Designing a nanobody against a bacterial toxin-antitoxin protein

A tyrosine on one of the target's helices marks this site, which combines hydrophobic side chains with many charged ones. The target is a bacterial protein, the cytotoxic translational repressor of a toxin-antitoxin stability system, and the binder is a nanobody of 118 residues.

Target sequence: MPAKVPPFKLQFETIFLESYSRLKPTEQKVIDKAVRRLTTNPRHPSLAIHKAKNAEGKYAEGGNDVFIAYASKSLRVTFEYGPKPGMIAFRNCGYHETCERKI

Starting nanobody sequence: QVQLVETGGGLVQAGGSLRLSCATSGFTFSRYPMGWYRQAPGKERELVASIFSSGGTLYADSVKGRFTISRDNAKNTISLEMNSLKPDDTAVYYCNILGGRRLFGDNWGQGTQVTVSS

In silico complex, binder last:
């Protein structure tokens, strides 16, 4: 199946960029792959996307839900759908405990 | 303070090629994802190509297969190789940090004009 070309409407929260910049290059590579998958094929099984139970998002477009994706066994990406249709707002990334503490 | 300087634009006939360059300073370049944007008169600025710190890339449908983004972390530059240019590619081209407005403020450079004649 050919790779889908994503809608180019990404948004990155400040915390995401700060967390990303502190990761080692090998960890950044893992996060980059997950971000690309989220924007091109969000149903990819490796992402194991689930809703965060105790977090409320900013955007009604995504039902005010916050989602967690696996970038690897130990690395996570948190995100919302919105603020407009076809947009993904990336909230944080990093190791599981740190990322979910500041979801 | 972040500075972004775009060069390499010009007038070219349809089917032609150009290579844009973006010199950056004022931030730890290798740690951030970067992008090329373009803005045609009367239109909103749009992202056409992005490159992550690992070298992974994403392209808008309208330029995929024709444009190639690259980065050189030693020189703190990104480039955009544009082939098979079309009149619809006519715009001012800008580089910037992806989603960096809140962290770094609005730091857009002057851009570089690309004009594709038929």
């Amino acid at each position: 199946m050919p790779a889908k070309v994503p809608p180019f409407k990404l948004q990155f929260e400040t915390i995401f960029l700060e967390s990303y910049s502190r990761l080692k290059p090998t960890e950044q590579k893992v996060i980059d792959k997950a971000v690309r998958r989220l924007t091109t094929n969000p149903r990819h099984p490796s992402l194991a996307i689930h809703k965060a139970k105790n977090a409320e998002g900013k955007y009604a477009e995504g039902g005010n839900d916050v989602f967690i994706a696996y970038a690897s066994k130990s690395l996570r990406v948190t995100f919302e759908y919105g603020p407009k249709p076809g947009m993904i707002a990336f909230r944080n990334c990093g190791y599981h405990e740190t990322c979910e503490r500041k979801i | 303070q972040v500075q972004l300087v775009e060069t390499g634009g010009g007038l070219v006939q349809a089917g032609g090629s150009l290579r844009l360059s973006c010199a950056t300073s004022g931030f730890t370049f290798s740690r951030y994802p970067m992008g090329w944007y373009r803005q045609a008169p009367g239109k909103e600025r749009e992202l056409v190509a992005s490159i992550f710190s690992s070298g992974g890339t994403l392209y808008a449908d309208s330029v995929k297969g024709r444009f190639t983004i690259s980065r050189d972390n030693a020189k703190n530059t990104i480039s955009l190789e544009m082939n098979s240019l079309k009149p619809d590619d006519t715009a001012v081209y800008y580089c910037n940090i992806l989603g960096g407005r809140r962290l770094f403020g609005d730091n857009w450079g002057q851009g570089t004009q690309v004009t594709v004649s038929s």

Every structure here is predicted, and each verdict on binding is computed from its interface rather than measured. Numbering runs sequentially along each chain and follows no antibody scheme. Each round makes one mutation in the working design, the best nanobody so far.

What does S to A at position 53, in CDR2, do? It is predicted to improve binding and enters the working design. Like serine, alanine rests against target Y20 and forms a backbone hydrogen bond with it, so the hydroxyl appears dispensable. Elsewhere, binder L47 and A60 lose contact with target F8, and binder R102 loses its salt bridge to target E13. These changes do not explain the gain.

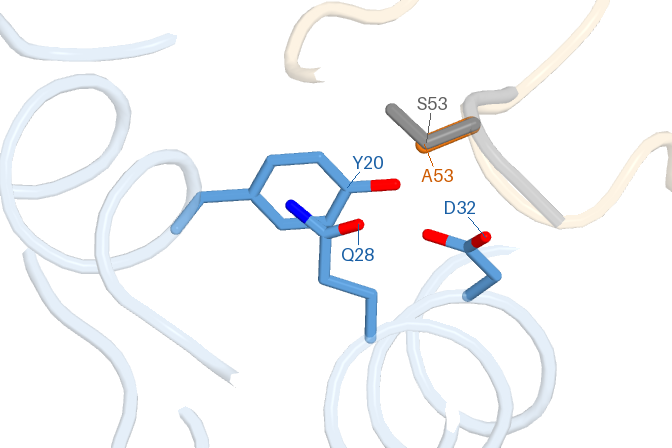
S to A at position 53, with the old side chain in gray, the new one in orange and target Y20, Q28 and D32 in blue. The close-ups each come from a single predicted structure, whose polar contacts are dashed; the text counts only contacts that most of the models share.

How does R to P at position 31, in CDR1, fare? It ranks far lower. Arginine hydrogen bonds to the backbone of target S21 and L23, while its own backbone bonds to target Q28. Proline, which has no hydrogen bond donor, keeps only the packing against S21.

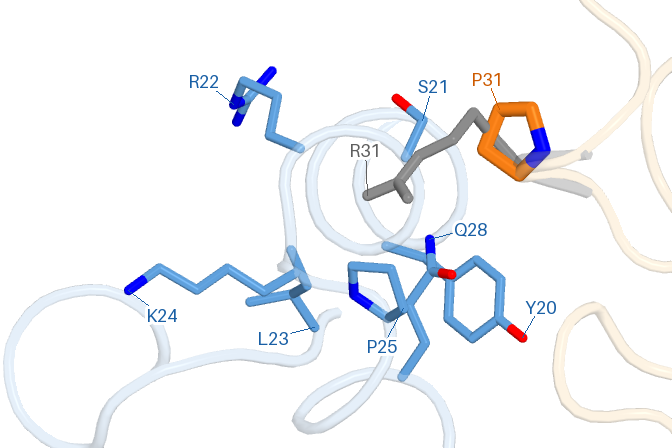
R to P at position 31, beside target Y20 through P25 and Q28.

What follows from G to S at position 100, in CDR3? The rank is about the same, and glycine stays. Either residue only grazes target L17.

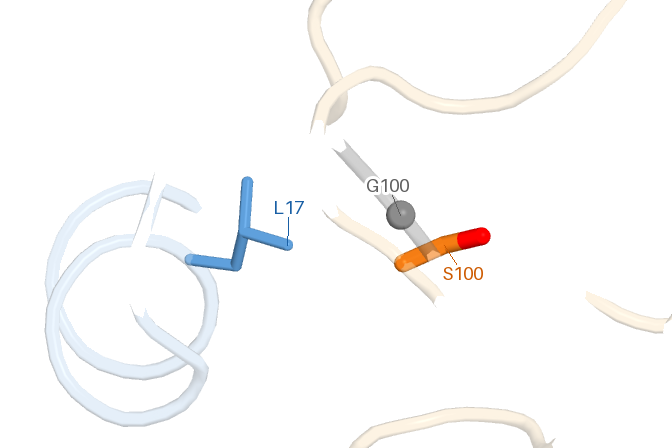
G to S at position 100, near target L17.

What about L to P at position 58, in CDR2? This variant is expected to be a much weaker binder. Leucine lies against target R36, whereas proline finds no lasting contact. The nanobody also shifts on the target, and binder R31 loses its bond to target L23.

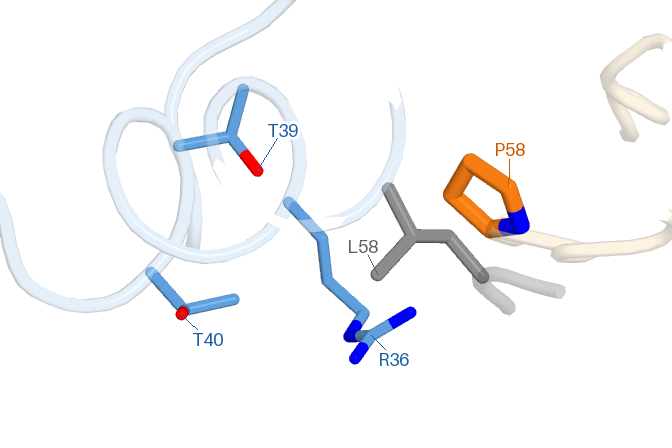
L to P at position 58, with target R36, T39 and T40.

How does S to M at position 54, in CDR2, compare? It is predicted to impair binding. Serine touches target K29 and hydrogen bonds to target D32 through both backbone and side chain. Methionine meets target P25, Q28 and K29 but loses both bonds, which the added packing apparently cannot replace.

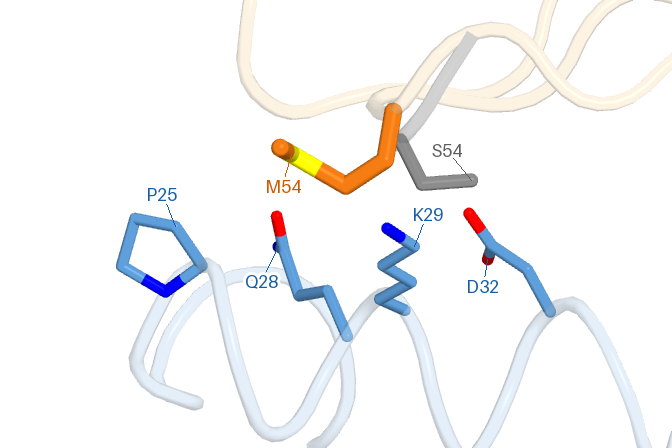
S to M at position 54, with target P25, Q28, K29 and D32.

What happens with G to M at position 99, in CDR3? The design ranks lower. Glycine brushes target F12 and L17, and methionine adds only a faint contact with target Q11, bringing bulk without firm packing.

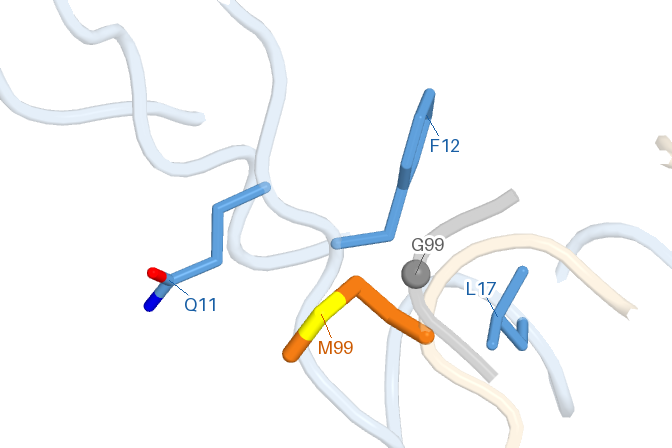
G to M at position 99, near target Q11, F12 and L17.

And G to L at position 99? This is also expected to be a weaker binder. Leucine skims target Q11 and F12 and loses the light contact with L17. The two rounds suggest that the loop benefits from glycine's small size or flexibility.

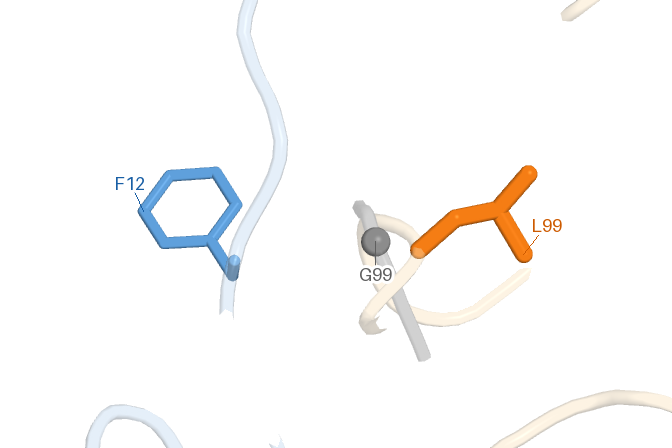
G to L at position 99, near target F12.

Where does L to Y at position 58 place the design? It ranks far lower. Tyrosine still lies against target R36 and adds hydrogen bonds to the backbone of target D32 and R36, while binder F52 gains contact with target Y20. The contacts leave the drop unexplained, a reminder that extra bonds do not guarantee a higher rank.

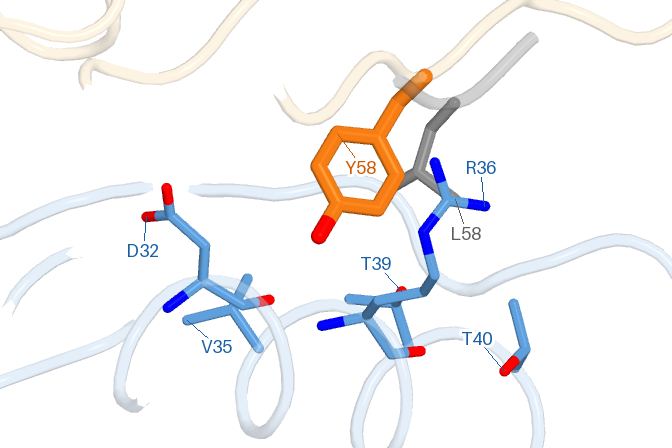
L to Y at position 58, with target D32, V35, R36, T39 and T40.

What is the effect of R to Q at position 31? It is predicted to impair binding severely. Although glutamine can donate hydrogen bonds, it reproduces none of arginine's and only grazes target Y20, S21 and Q28. It may lack the necessary reach or charge.

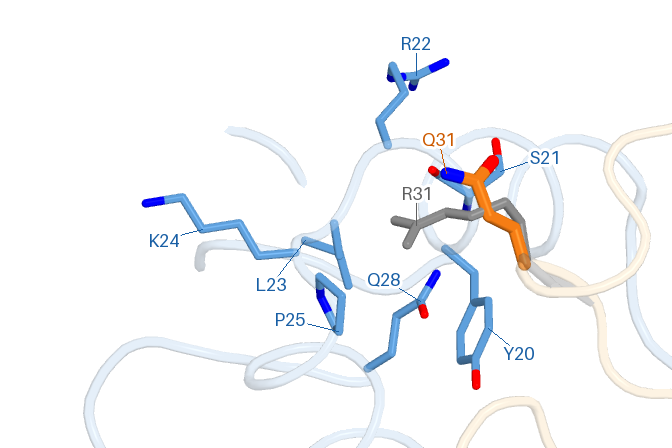
R to Q at position 31, beside target Y20 through P25 and Q28.

How about R to V at position 31? The variant ranks far lower. Its placement on the target is too uncertain for contacts to be read, though a short nonpolar side chain could not supply arginine's bonds to target S21 and L23.

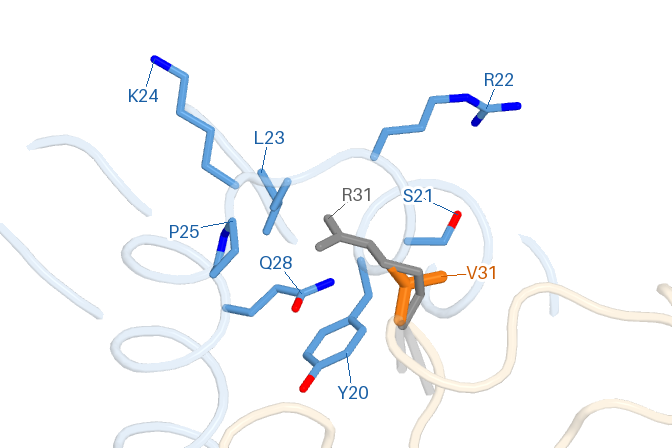
R to V at position 31, beside target Y20 through P25 and Q28.

What does R to H at position 31 bring? It is expected to be a weaker binder, by a smaller margin than the other replacements here. Histidine keeps the packing and the hydrogen bond at target S21 but loses the bonds to L23 and Q28. Preserving part of arginine's network may soften the loss.

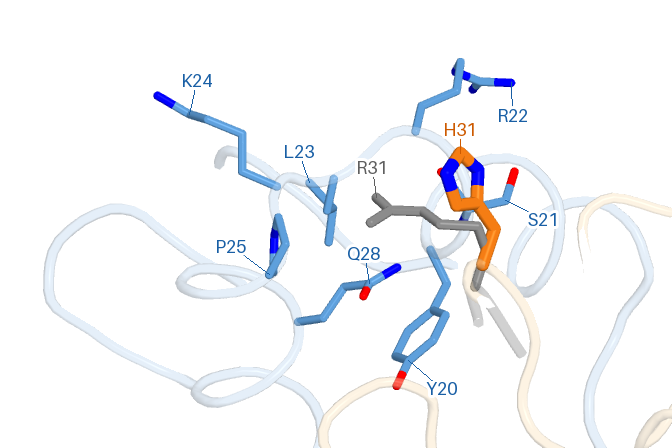
R to H at position 31, beside target Y20 through P25 and Q28.

How does S to Q at position 30, in CDR1, turn out? Predicted binding is essentially unchanged, and serine remains. Neither residue holds a consistent contact with the target.

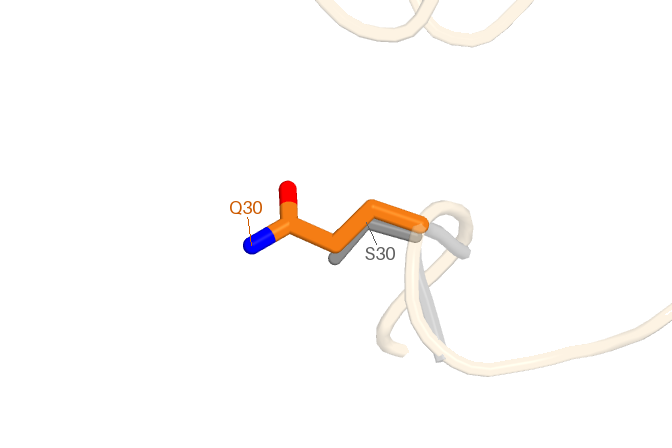
S to Q at position 30, with no target residue close enough to draw.

What comes of L to I at position 98, in CDR3? It is expected to be a much stronger binder and becomes the working design. Both isomers sit against target F12, but binder P33 now reaches that ring too. Branching closer to the backbone may let this hydrophobic cluster fit together more snugly.

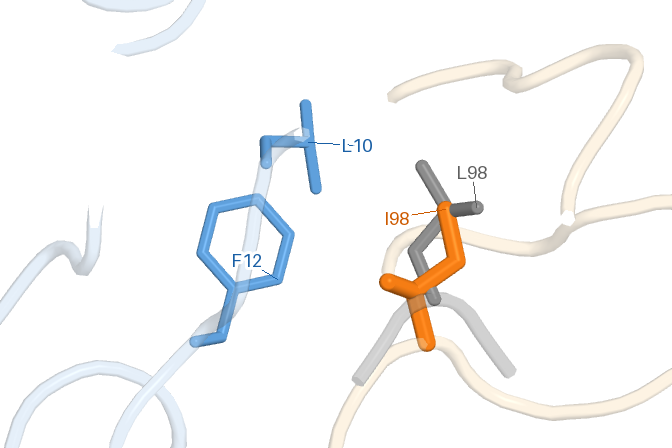
L to I at position 98, with target L10 and F12.

What does S to D at position 30 do? The rank stays about level, so the mutation is not kept. Serine has no stable contact, while aspartate brushes target Q28 and binder R31 gains a hydrogen bond to that residue, with no evident net benefit.

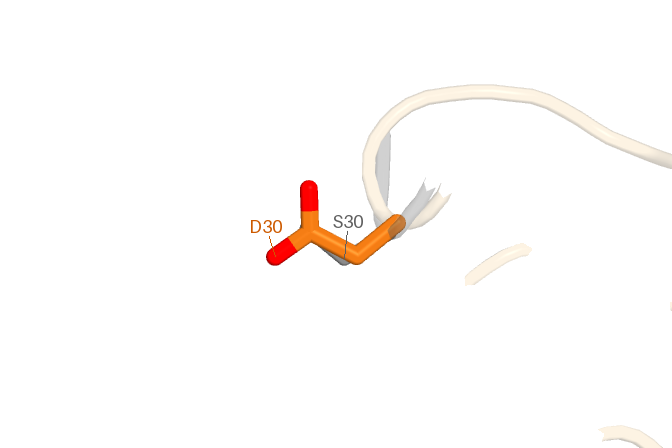
S to D at position 30, with no target residue close enough to draw.

How does Y to V at position 32, in CDR1, fare? It is predicted to impair binding sharply. Tyrosine rests on target S21, and the valine variant cannot be placed reliably. The ring may support both that contact and the loop's shape, but the cause is uncertain.

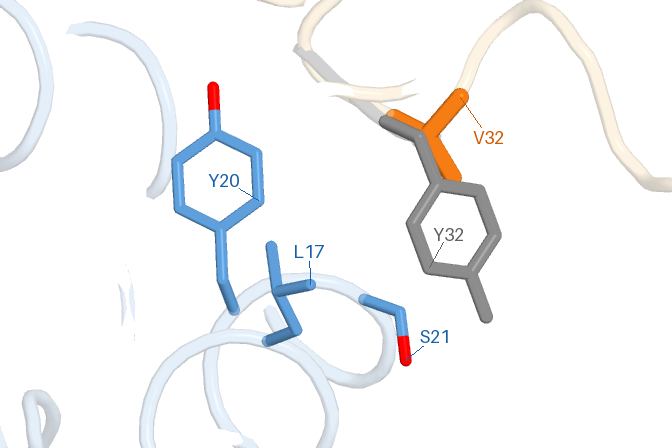
Y to V at position 32, laid onto the earlier design's pose, with target L17, Y20 and S21.

What happens with G to I at position 56, in CDR2? It ranks higher and is carried forward. Glycine has no lasting contact, whereas isoleucine lies across target D32, K33 and R36, probably using the nonpolar stems of these charged side chains. Binder F52 also gains contact with target L10.

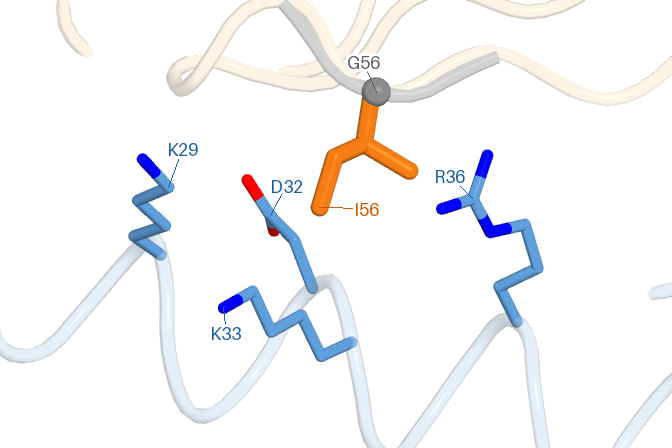
G to I at position 56, with target K29, D32, K33 and R36.

The best design overall combines S to A at position 53, L to I at position 98 and G to I at position 56. It is expected to be a far stronger binder than the starting nanobody, and its interface is predicted with confidence.

Final nanobody sequence: QVQLVETGGGLVQAGGSLRLSCATSGFTFSRYPMGWYRQAPGKERELVASIFASGITLYADSVKGRFTISRDNAKNTISLEMNSLKPDDTAVYYCNIIGGRRLFGDNWGQGTQVTVSS

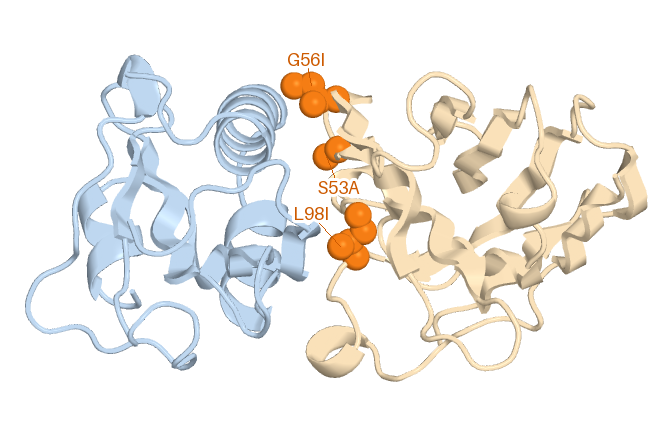
The final complex, with the target in pale blue, the binder in pale orange and the side chains that differ from the start as orange spheres.

The predictions favor a binder that covers the target's hydrophobic residues with closely fitting side chains. Binder I98, P33 and F52 gather on target F12, binder A53 and P33 meet target Y20, and binder L103 lies over target T14, L17 and E18, although P33, F52 and L103 are never varied. Around target R36, the favored binder residues are the aliphatic I56 and L58.

They also favor particular polar contacts: binder R31 bonding to the backbone of target S21 and L23, and the small hydroxyl of binder S54 bonding to target D32. Binder Y32 is best left aromatic, while positions 30 and 100 tolerate the polar mutations tried without gaining from them. On this computed evidence, the changes to avoid in the binder are replacing R31, valine at 32, methionine at 54, proline or tyrosine at 58, and bulky side chains at 99.